Side-chain swaps in a minibinder against a Flavihumibacter cupin

The target is a cupin type-2 domain-containing protein from Flavihumibacter, possibly a single domain of it.

Target sequence: MLHLNDIPAKEFLPGLFGKMLHGESSTLGVWEIRKGAVIPEHSHVNEQITYITEGELQMTIGGKTTVFGPGNVQVIPPNVPHSGLALTDCRVIDSWTPVREAYR

Starting binder sequence: GRVSEEDKERLRRLLEEMRRDQSQDDQEFRQMLKIVVEALLAGEDSETFRRSVEFLKRKTREERAEFRRQHPKLGRQFEELLKIL

Co-folded model of the target and the binder:
């Protein structure tokens, strides 16, 4: 059993601090995102599920822009372009299937 | 720092190379580099630009060397940008 406090945080991009747990088939990421941080547009073969637990995160997914707040969840299908802008400080939980190798 | 005309030409070439790159390899980092290059060419000084420059400059020599081993093209582009920053 792991505690989140035992997983070291890494700044993957400016203002995007993440803790990654890699299983055999999936990755769980726990993000703390600073207000104003930009998640540049990208895509990947992994199916992603995004869960906003705190703050307001503006996301553009497949060309559609929506503001996600606490409690909002979203499936981002494989290869769908997406980007983000933190309108406040945010806490976000992501999962990727298969494992998000880029974040190892 | 002021960007010389020679450095602007280097930045334009670098930007064109990045725009042609369709790989999914570290797309977020490539897009961040493009944002920085675009801001330098435009003479813009946004919070996003400053935050990104600080992030890039905080990378240690060891971190840059490891990144370049994993991503030879993107790592070279990053090193070229750092010489101008």

All structures and binding effects described here are predicted by computation, and none is measured.

1. The first mutant combines p.Gln27Asn in binder helix 2 with p.Ser52Leu in helix 3, and predicted affinity falls. Gln27 rests against target His42 and hydrogen-bonds to the Ser43 backbone, whereas the shorter Asn only grazes target Arg100 and Ala102. Leu52 meets target Pro14 more fully than Ser does, but binder Arg51 loses its bond to the target Lys35 backbone. Neither swap can be blamed alone, and the starting design is kept.

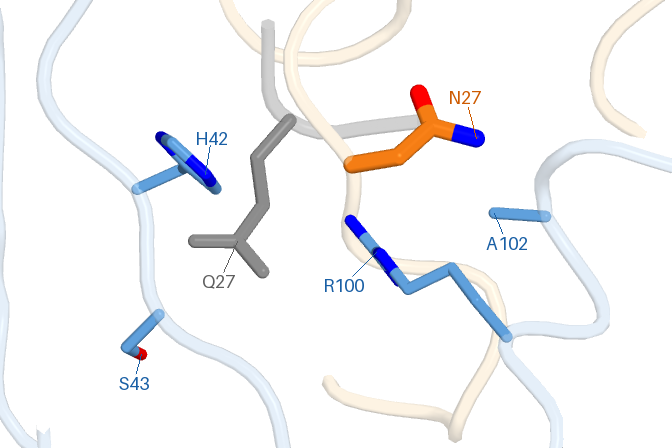
The p.Gln27Asn swap near target His42, Ser43, Arg100 and Ala102, with the old side chain gray, the new one orange and target residues blue. The close-ups each come from a single predicted structure, whose polar contacts are dashed; the text follows the consensus of the predictions, so the two can differ.

2. Pairing p.Arg51Leu with p.Phe55Ile, both in helix 3, is predicted to be severely damaging. In the starting design, Arg51 touches target Pro14 and bonds to the Lys35 backbone, while Phe55 lies across the target stretch from Glu11 to Pro14. Aliphatic side chains offer neither that hydrogen bond nor a flat ring, though the mutant cannot be placed reliably enough to show what changes.

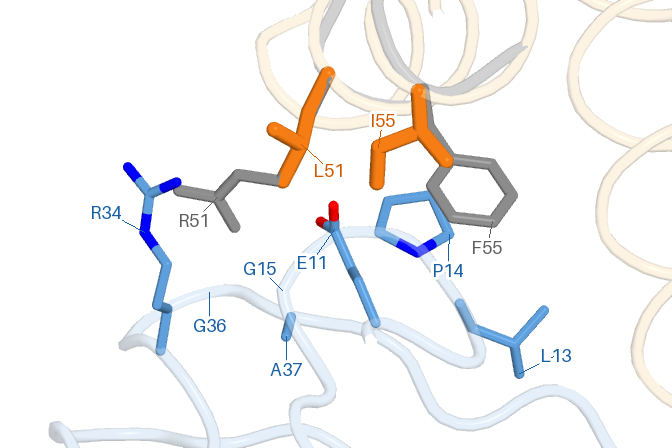
The p.Phe55Ile and p.Arg51Leu swaps, laid onto the earlier design's pose, near target Glu11, Leu13, Pro14 and Gly36.

3. With p.Gln24Leu and p.Phe55Gln, predicted affinity falls steeply, and no dependable binding arrangement emerges. Leu cannot reproduce the hydrogen bond from the binder's loop residue Gln24 to target Ser43, and Gln55 would bring a polar amide to the nonpolar target Leu13 and Pro14. Either change could be responsible.

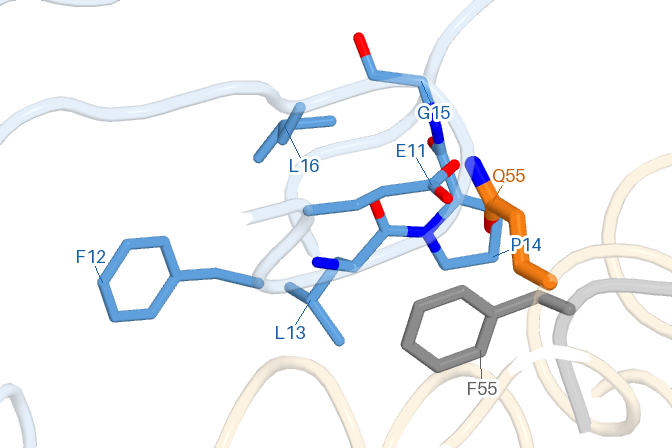
The p.Phe55Gln swap, laid onto the earlier design's pose, beside target Glu11, Phe12, Leu13 and Pro14.

4. The single swap p.Ser52Tyr is predicted to be strongly advantageous. Ser hardly reaches target Pro14, but Tyr sits against it and hydrogen-bonds to the target Val38 backbone. The gain plausibly comes from a ring that covers the proline while holding a hydroxyl within reach of the strand. Elsewhere, binder Gln24 engages target Val45 and binder Gln27 bonds to target Arg100, although the Arg51 bond to target Lys35 disappears. This mutant becomes the best design so far.

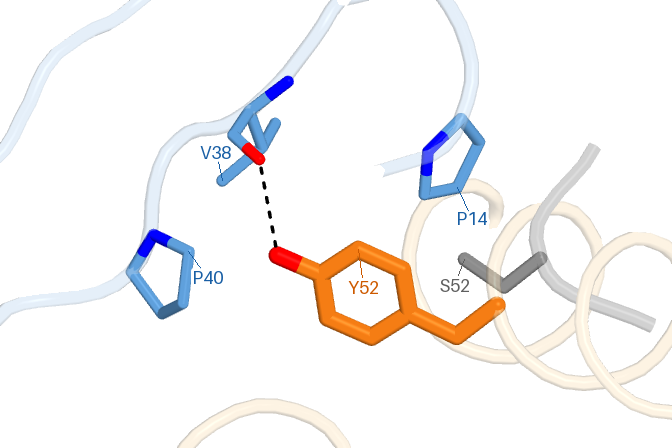
The p.Ser52Tyr swap with target Pro14, Val38 and Pro40.

5. Predicted affinity falls when p.Gln24Tyr is added to that design. Gln24 lies against target Val45 and bonds to its backbone, while Tyr only brushes target Ser43 and Ala102. A slim, flexible amide seems to suit this target loop better than a bulky ring, and Gln24 stays.

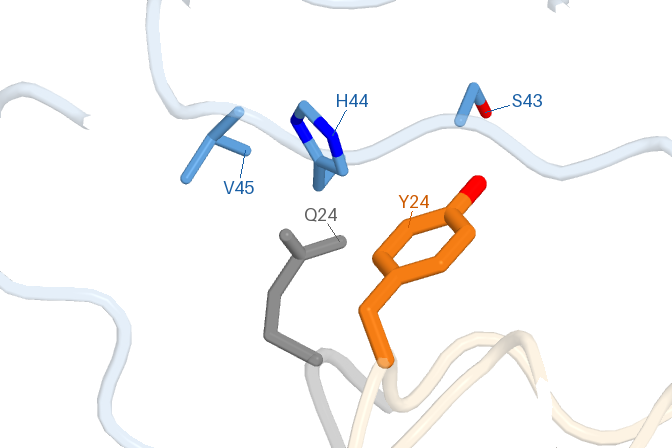
The p.Gln24Tyr swap near target Ser43, His44 and Val45.

6. The mutant carrying p.Gln24Val and p.Gln70Asp also has lower predicted affinity than the best design so far. Val24 gives up target Val45 and merely skims Arg100. In binder helix 4, Gln70 bonds to the backbone of target Arg104, but Asp makes no lasting contact. Both replacements are shorter and lack a side-chain hydrogen-bond donor, so both may contribute. Binder Gln27 also loses its bond to target Arg100.

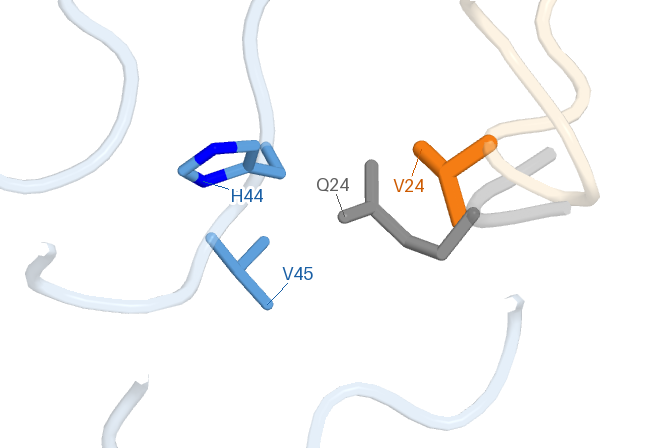
The p.Gln24Val swap beside target His44 and Val45.

7. Adding a hydroxyl through p.Phe55Tyr is predicted to be highly damaging. Like Phe, Tyr lies against target Glu11, Leu13 and Pro14, and it gains hydrogen bonds to the backbone of Glu11 and Phe12. The contacts do not explain the loss. Burying the hydroxyl may cost more than its bonds return.

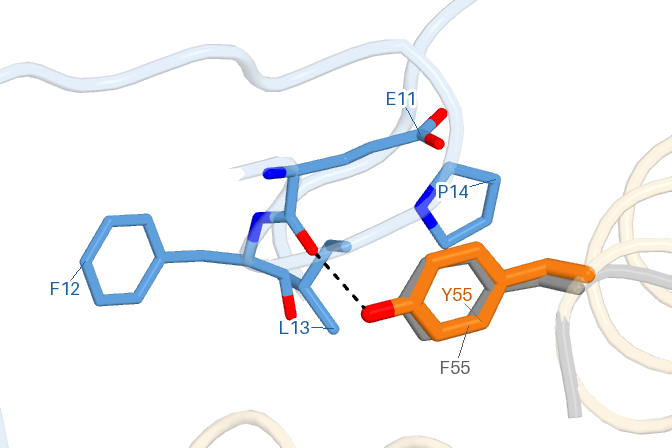
The p.Phe55Tyr swap against target Glu11, Phe12, Leu13 and Pro14.

8. Together, p.Asp26Tyr in the binder's loop and p.Glu28Phe in helix 2 lower predicted affinity sharply. Asp26 only grazes target Ala102 and Tyr103, and Tyr26 finds no steady partner. Glu28 hydrogen-bonds to target His42 and Tyr103 and forms a salt bridge with Arg100. Phe28 trades these for wider nonpolar contact with target Leu13, Leu16, Ile39, His42 and Tyr103. Losing the polar network is the likelier cause, although the swaps are not separated.

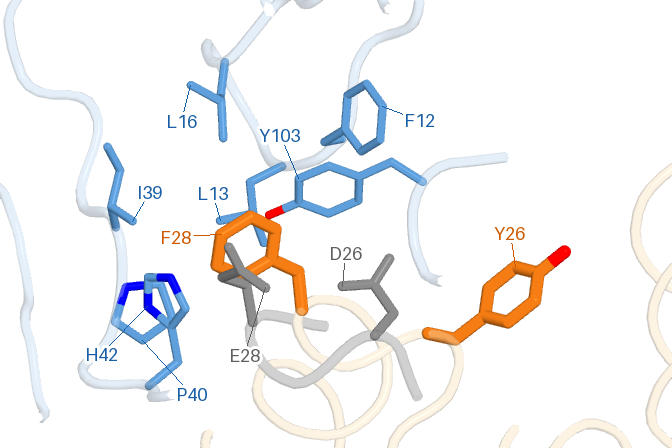
The p.Glu28Phe and p.Asp26Tyr swaps with target Leu13, Leu16, Ile39, His42 and Tyr103.

9. Predicted affinity rises with p.Gln31Ala and p.Gln70Lys. In helix 2, Ala31 keeps the contact with target Pro40 but gives up the bond from Gln31 to the target Glu41 backbone. Lys70 retains the bond to the target Arg104 backbone, where a positive charge may suit the end of the modelled chain. Binder Gln27 now reaches target His44, and binder Phe55 regains target Phe12. The credit cannot be divided, and both swaps join Tyr52 in the best design so far.

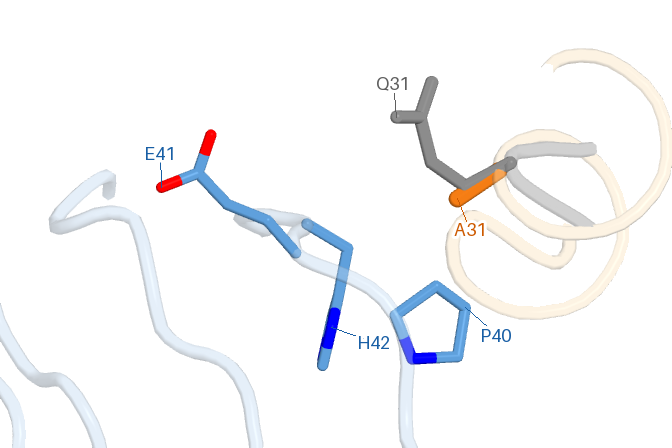
The p.Gln31Ala swap near target Pro40, Glu41 and His42.

10. The combination of p.Asp25Gln and p.Tyr52Trp is predicted to be very damaging. Binder loop position 25 remains at the fringe of target Ala102 with either residue. Trp52 spreads over target Pro14, Val38 and Pro40 but lacks the bond that Tyr makes to the Val38 backbone, and neighbouring Arg51 and Phe55 lose contact with target Gly36 and Phe12, respectively. The larger ring probably fits less well, though an effect of Gln25 is not excluded.

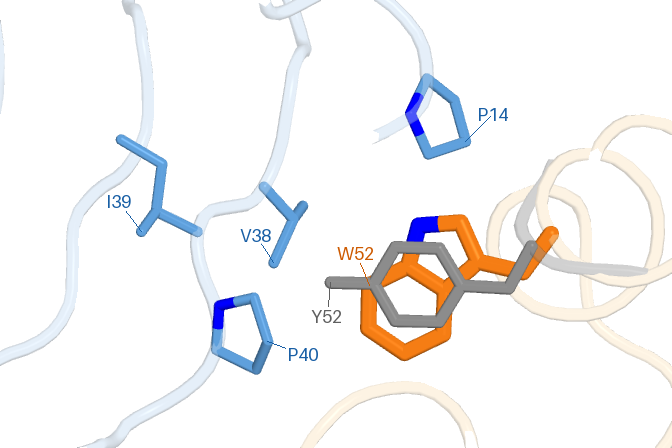
The p.Tyr52Trp swap with target Pro14, Val38, Ile39 and Pro40.

11. On its own, p.Tyr52Lys brings a large fall in predicted affinity. Lys scarcely meets target Pro14 and makes no bond to Val38. Nearby, binder Thr48 leaves target Val38, and binder Arg51 loses its bond to the target Gly36 backbone. A flexible, charged chain appears to be a poor substitute for the phenol ring.

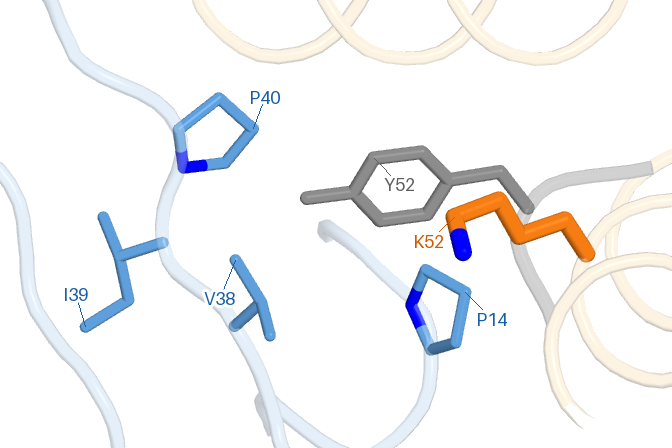
The p.Tyr52Lys swap beside target Pro14, Val38, Ile39 and Pro40.

12. For p.Arg51Ile with p.Arg58Lys, predicted affinity drops heavily, and the binder's position becomes uncertain. In the best design so far, Arg51 rests on target Gly36 and bonds to its backbone, while Arg58, further along helix 3, forms a salt bridge with target Glu11. Ile cannot supply the hydrogen bond, and Lys keeps the charge with a different reach and geometry. At least one of these arginines seems important.

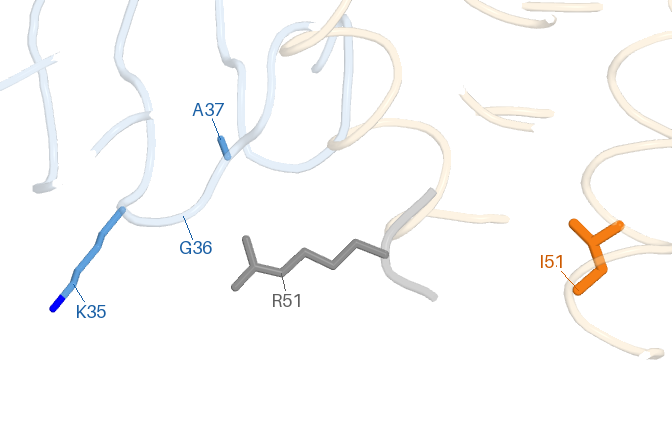
The p.Arg51Ile swap, laid onto the earlier design's pose, near target Lys35, Gly36 and Ala37.

13. A mutant with p.Arg51His and p.Phe55Met is predicted to be severely damaged, and it yields no trustworthy model of the complex. His may be too short to reach the target Gly36 backbone as Arg does, and Met lacks the flat face that Phe presents to target Glu11 through Pro14.

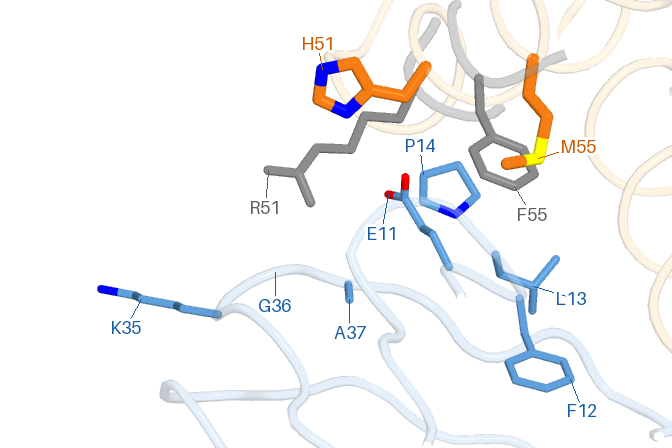
The p.Phe55Met and p.Arg51His swaps with target Glu11 to Pro14 and Lys35 to Ala37.

14. Introducing p.Tyr52Glu lowers predicted affinity. Glu loses the bond to the target Val38 backbone and only brushes Pro14, while binder Arg51 and Glu28 lose close contact with target Gly36 and Leu13, respectively. Since both Lys and Glu fall short of Tyr, the missing ring and hydroxyl are a likely common cause. The contacts do not clearly show why Glu is the milder change.

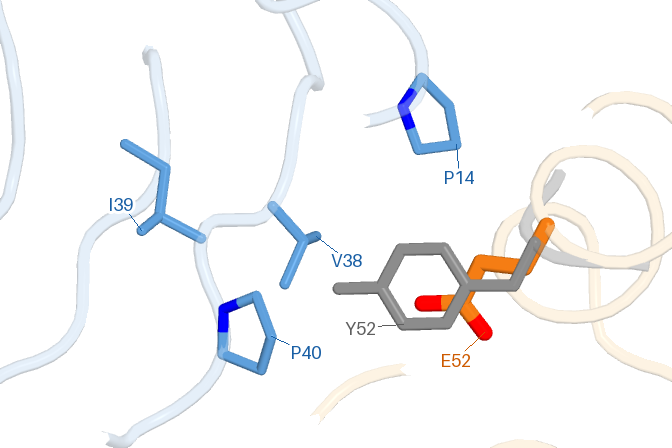
The p.Tyr52Glu swap near target Pro14, Val38, Ile39 and Pro40.

15. Predicted affinity falls a long way with p.Arg51Gln and p.Phe55Ser, and the mutant has no convincing placement on the target. Gln lacks the charge and length of the Arg that reaches target Gly36, and Ser is presumably too small to cover target Leu13 and Pro14. Their separate effects are unknown.

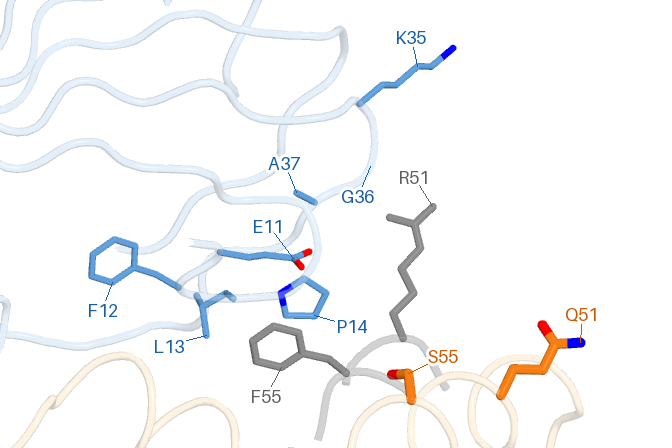
The p.Phe55Ser and p.Arg51Gln swaps, laid onto the earlier design's pose, by target Glu11 to Pro14 and Lys35 to Ala37.

16. The lone swap p.Phe55Leu is predicted to be greatly damaging. Phe spans target Glu11 to Pro14, but with Leu the complex can no longer be modelled with confidence. Hydrophobicity alone is apparently insufficient here, which points to the size and flatness of the ring.

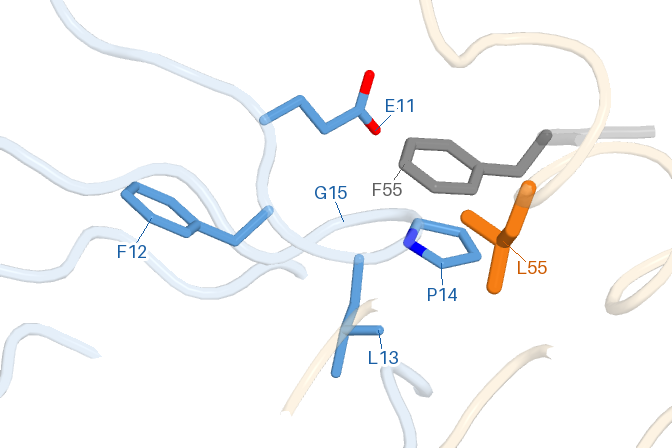
The p.Phe55Leu swap, laid onto the earlier design's pose, beside target Glu11, Phe12, Leu13 and Pro14.

17. With p.Phe55Met alone, predicted affinity again falls sharply. Met keeps target Leu13 and Pro14 but misses Glu11 and Phe12, so it seems to cover too little of the strand. Binder Gln27 also loses target His44 and Arg100. This mutant can still be placed on the target, which suggests that His51 adds to the disruption in mutant 13.

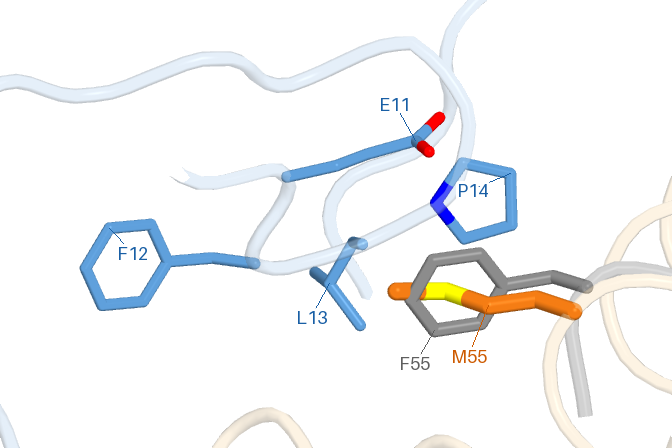
The p.Phe55Met swap against target Glu11, Phe12, Leu13 and Pro14.

18. Combining p.Phe55Trp with p.Lys70Gln is predicted to be damaging. Trp preserves the contacts with target Glu11 through Pro14 and adds a hydrogen bond to Glu11, but binder Arg51 lets go of target Gly36. Gln70 loses the bond to the target Arg104 backbone and only skims that residue and Lys10. The loss is milder than with other replacements of Phe55, perhaps because a broad ring remains, but it cannot be assigned to either swap.

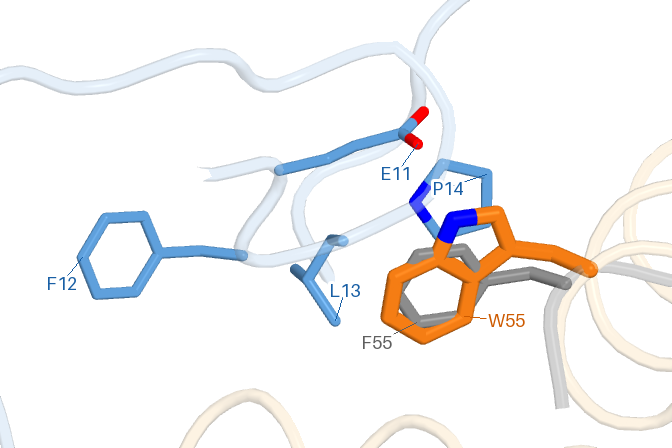
The p.Phe55Trp swap with target Glu11, Phe12, Leu13 and Pro14.

The best design overall is mutant 9, which carries p.Gln31Ala, p.Ser52Tyr and p.Gln70Lys. Its predicted affinity is far higher than that of the starting design, and its interface is modelled with confidence.

Final binder sequence: GRVSEEDKERLRRLLEEMRRDQSQDDQEFRAMLKIVVEALLAGEDSETFRRYVEFLKRKTREERAEFRRKHPKLGRQFEELLKIL

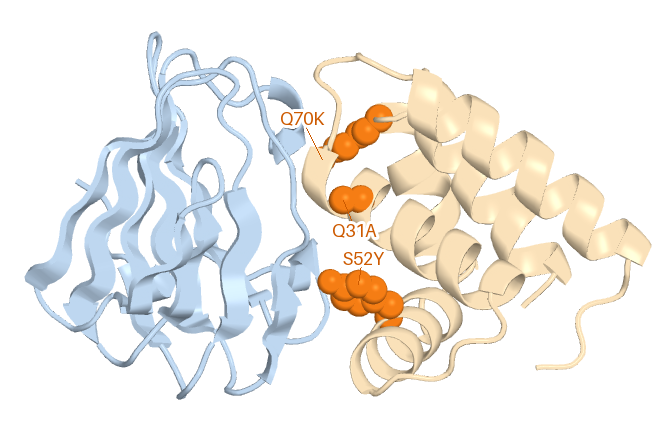
The whole final complex, with the target pale blue, the binder pale orange and the side chains that differ from the start shown as orange spheres.

Against this target, the predictions favor a binder that brings aromatic rings from helix 3 to the region around target Pro14. Binder position 55 does best as Phe, lying across target Glu11 to Pro14, and position 52 as Tyr, covering Pro14 and bonding to the Val38 backbone. Flanking them, Arg51 reaches the target Gly36 backbone and Arg58 pairs with target Glu11. Both are worth keeping, although neither is changed in isolation.

Across the rest of the interface, the predictions favor polar side chains with enough reach: binder Gln24 for target Val45, Gln27 for target His42, His44 and Arg100, and Glu28 for target His42, Tyr103 and Arg100. Binder Met32 and Thr48 add close contact with target Leu13 and Val38, respectively. Ala31 against target Pro40 and Lys70 at the target Arg104 backbone are favored as a pair.

The predictions argue most directly against Leu, Met or Tyr at binder position 55, charged residues at 52 and Tyr at 24. The paired swaps also caution against shortening the polar side chains or replacing Glu28 with a hydrophobic ring. Extra contacts do not ensure higher predicted affinity, and the favored side chains appear to be those whose shape and polar groups both fit the target surface.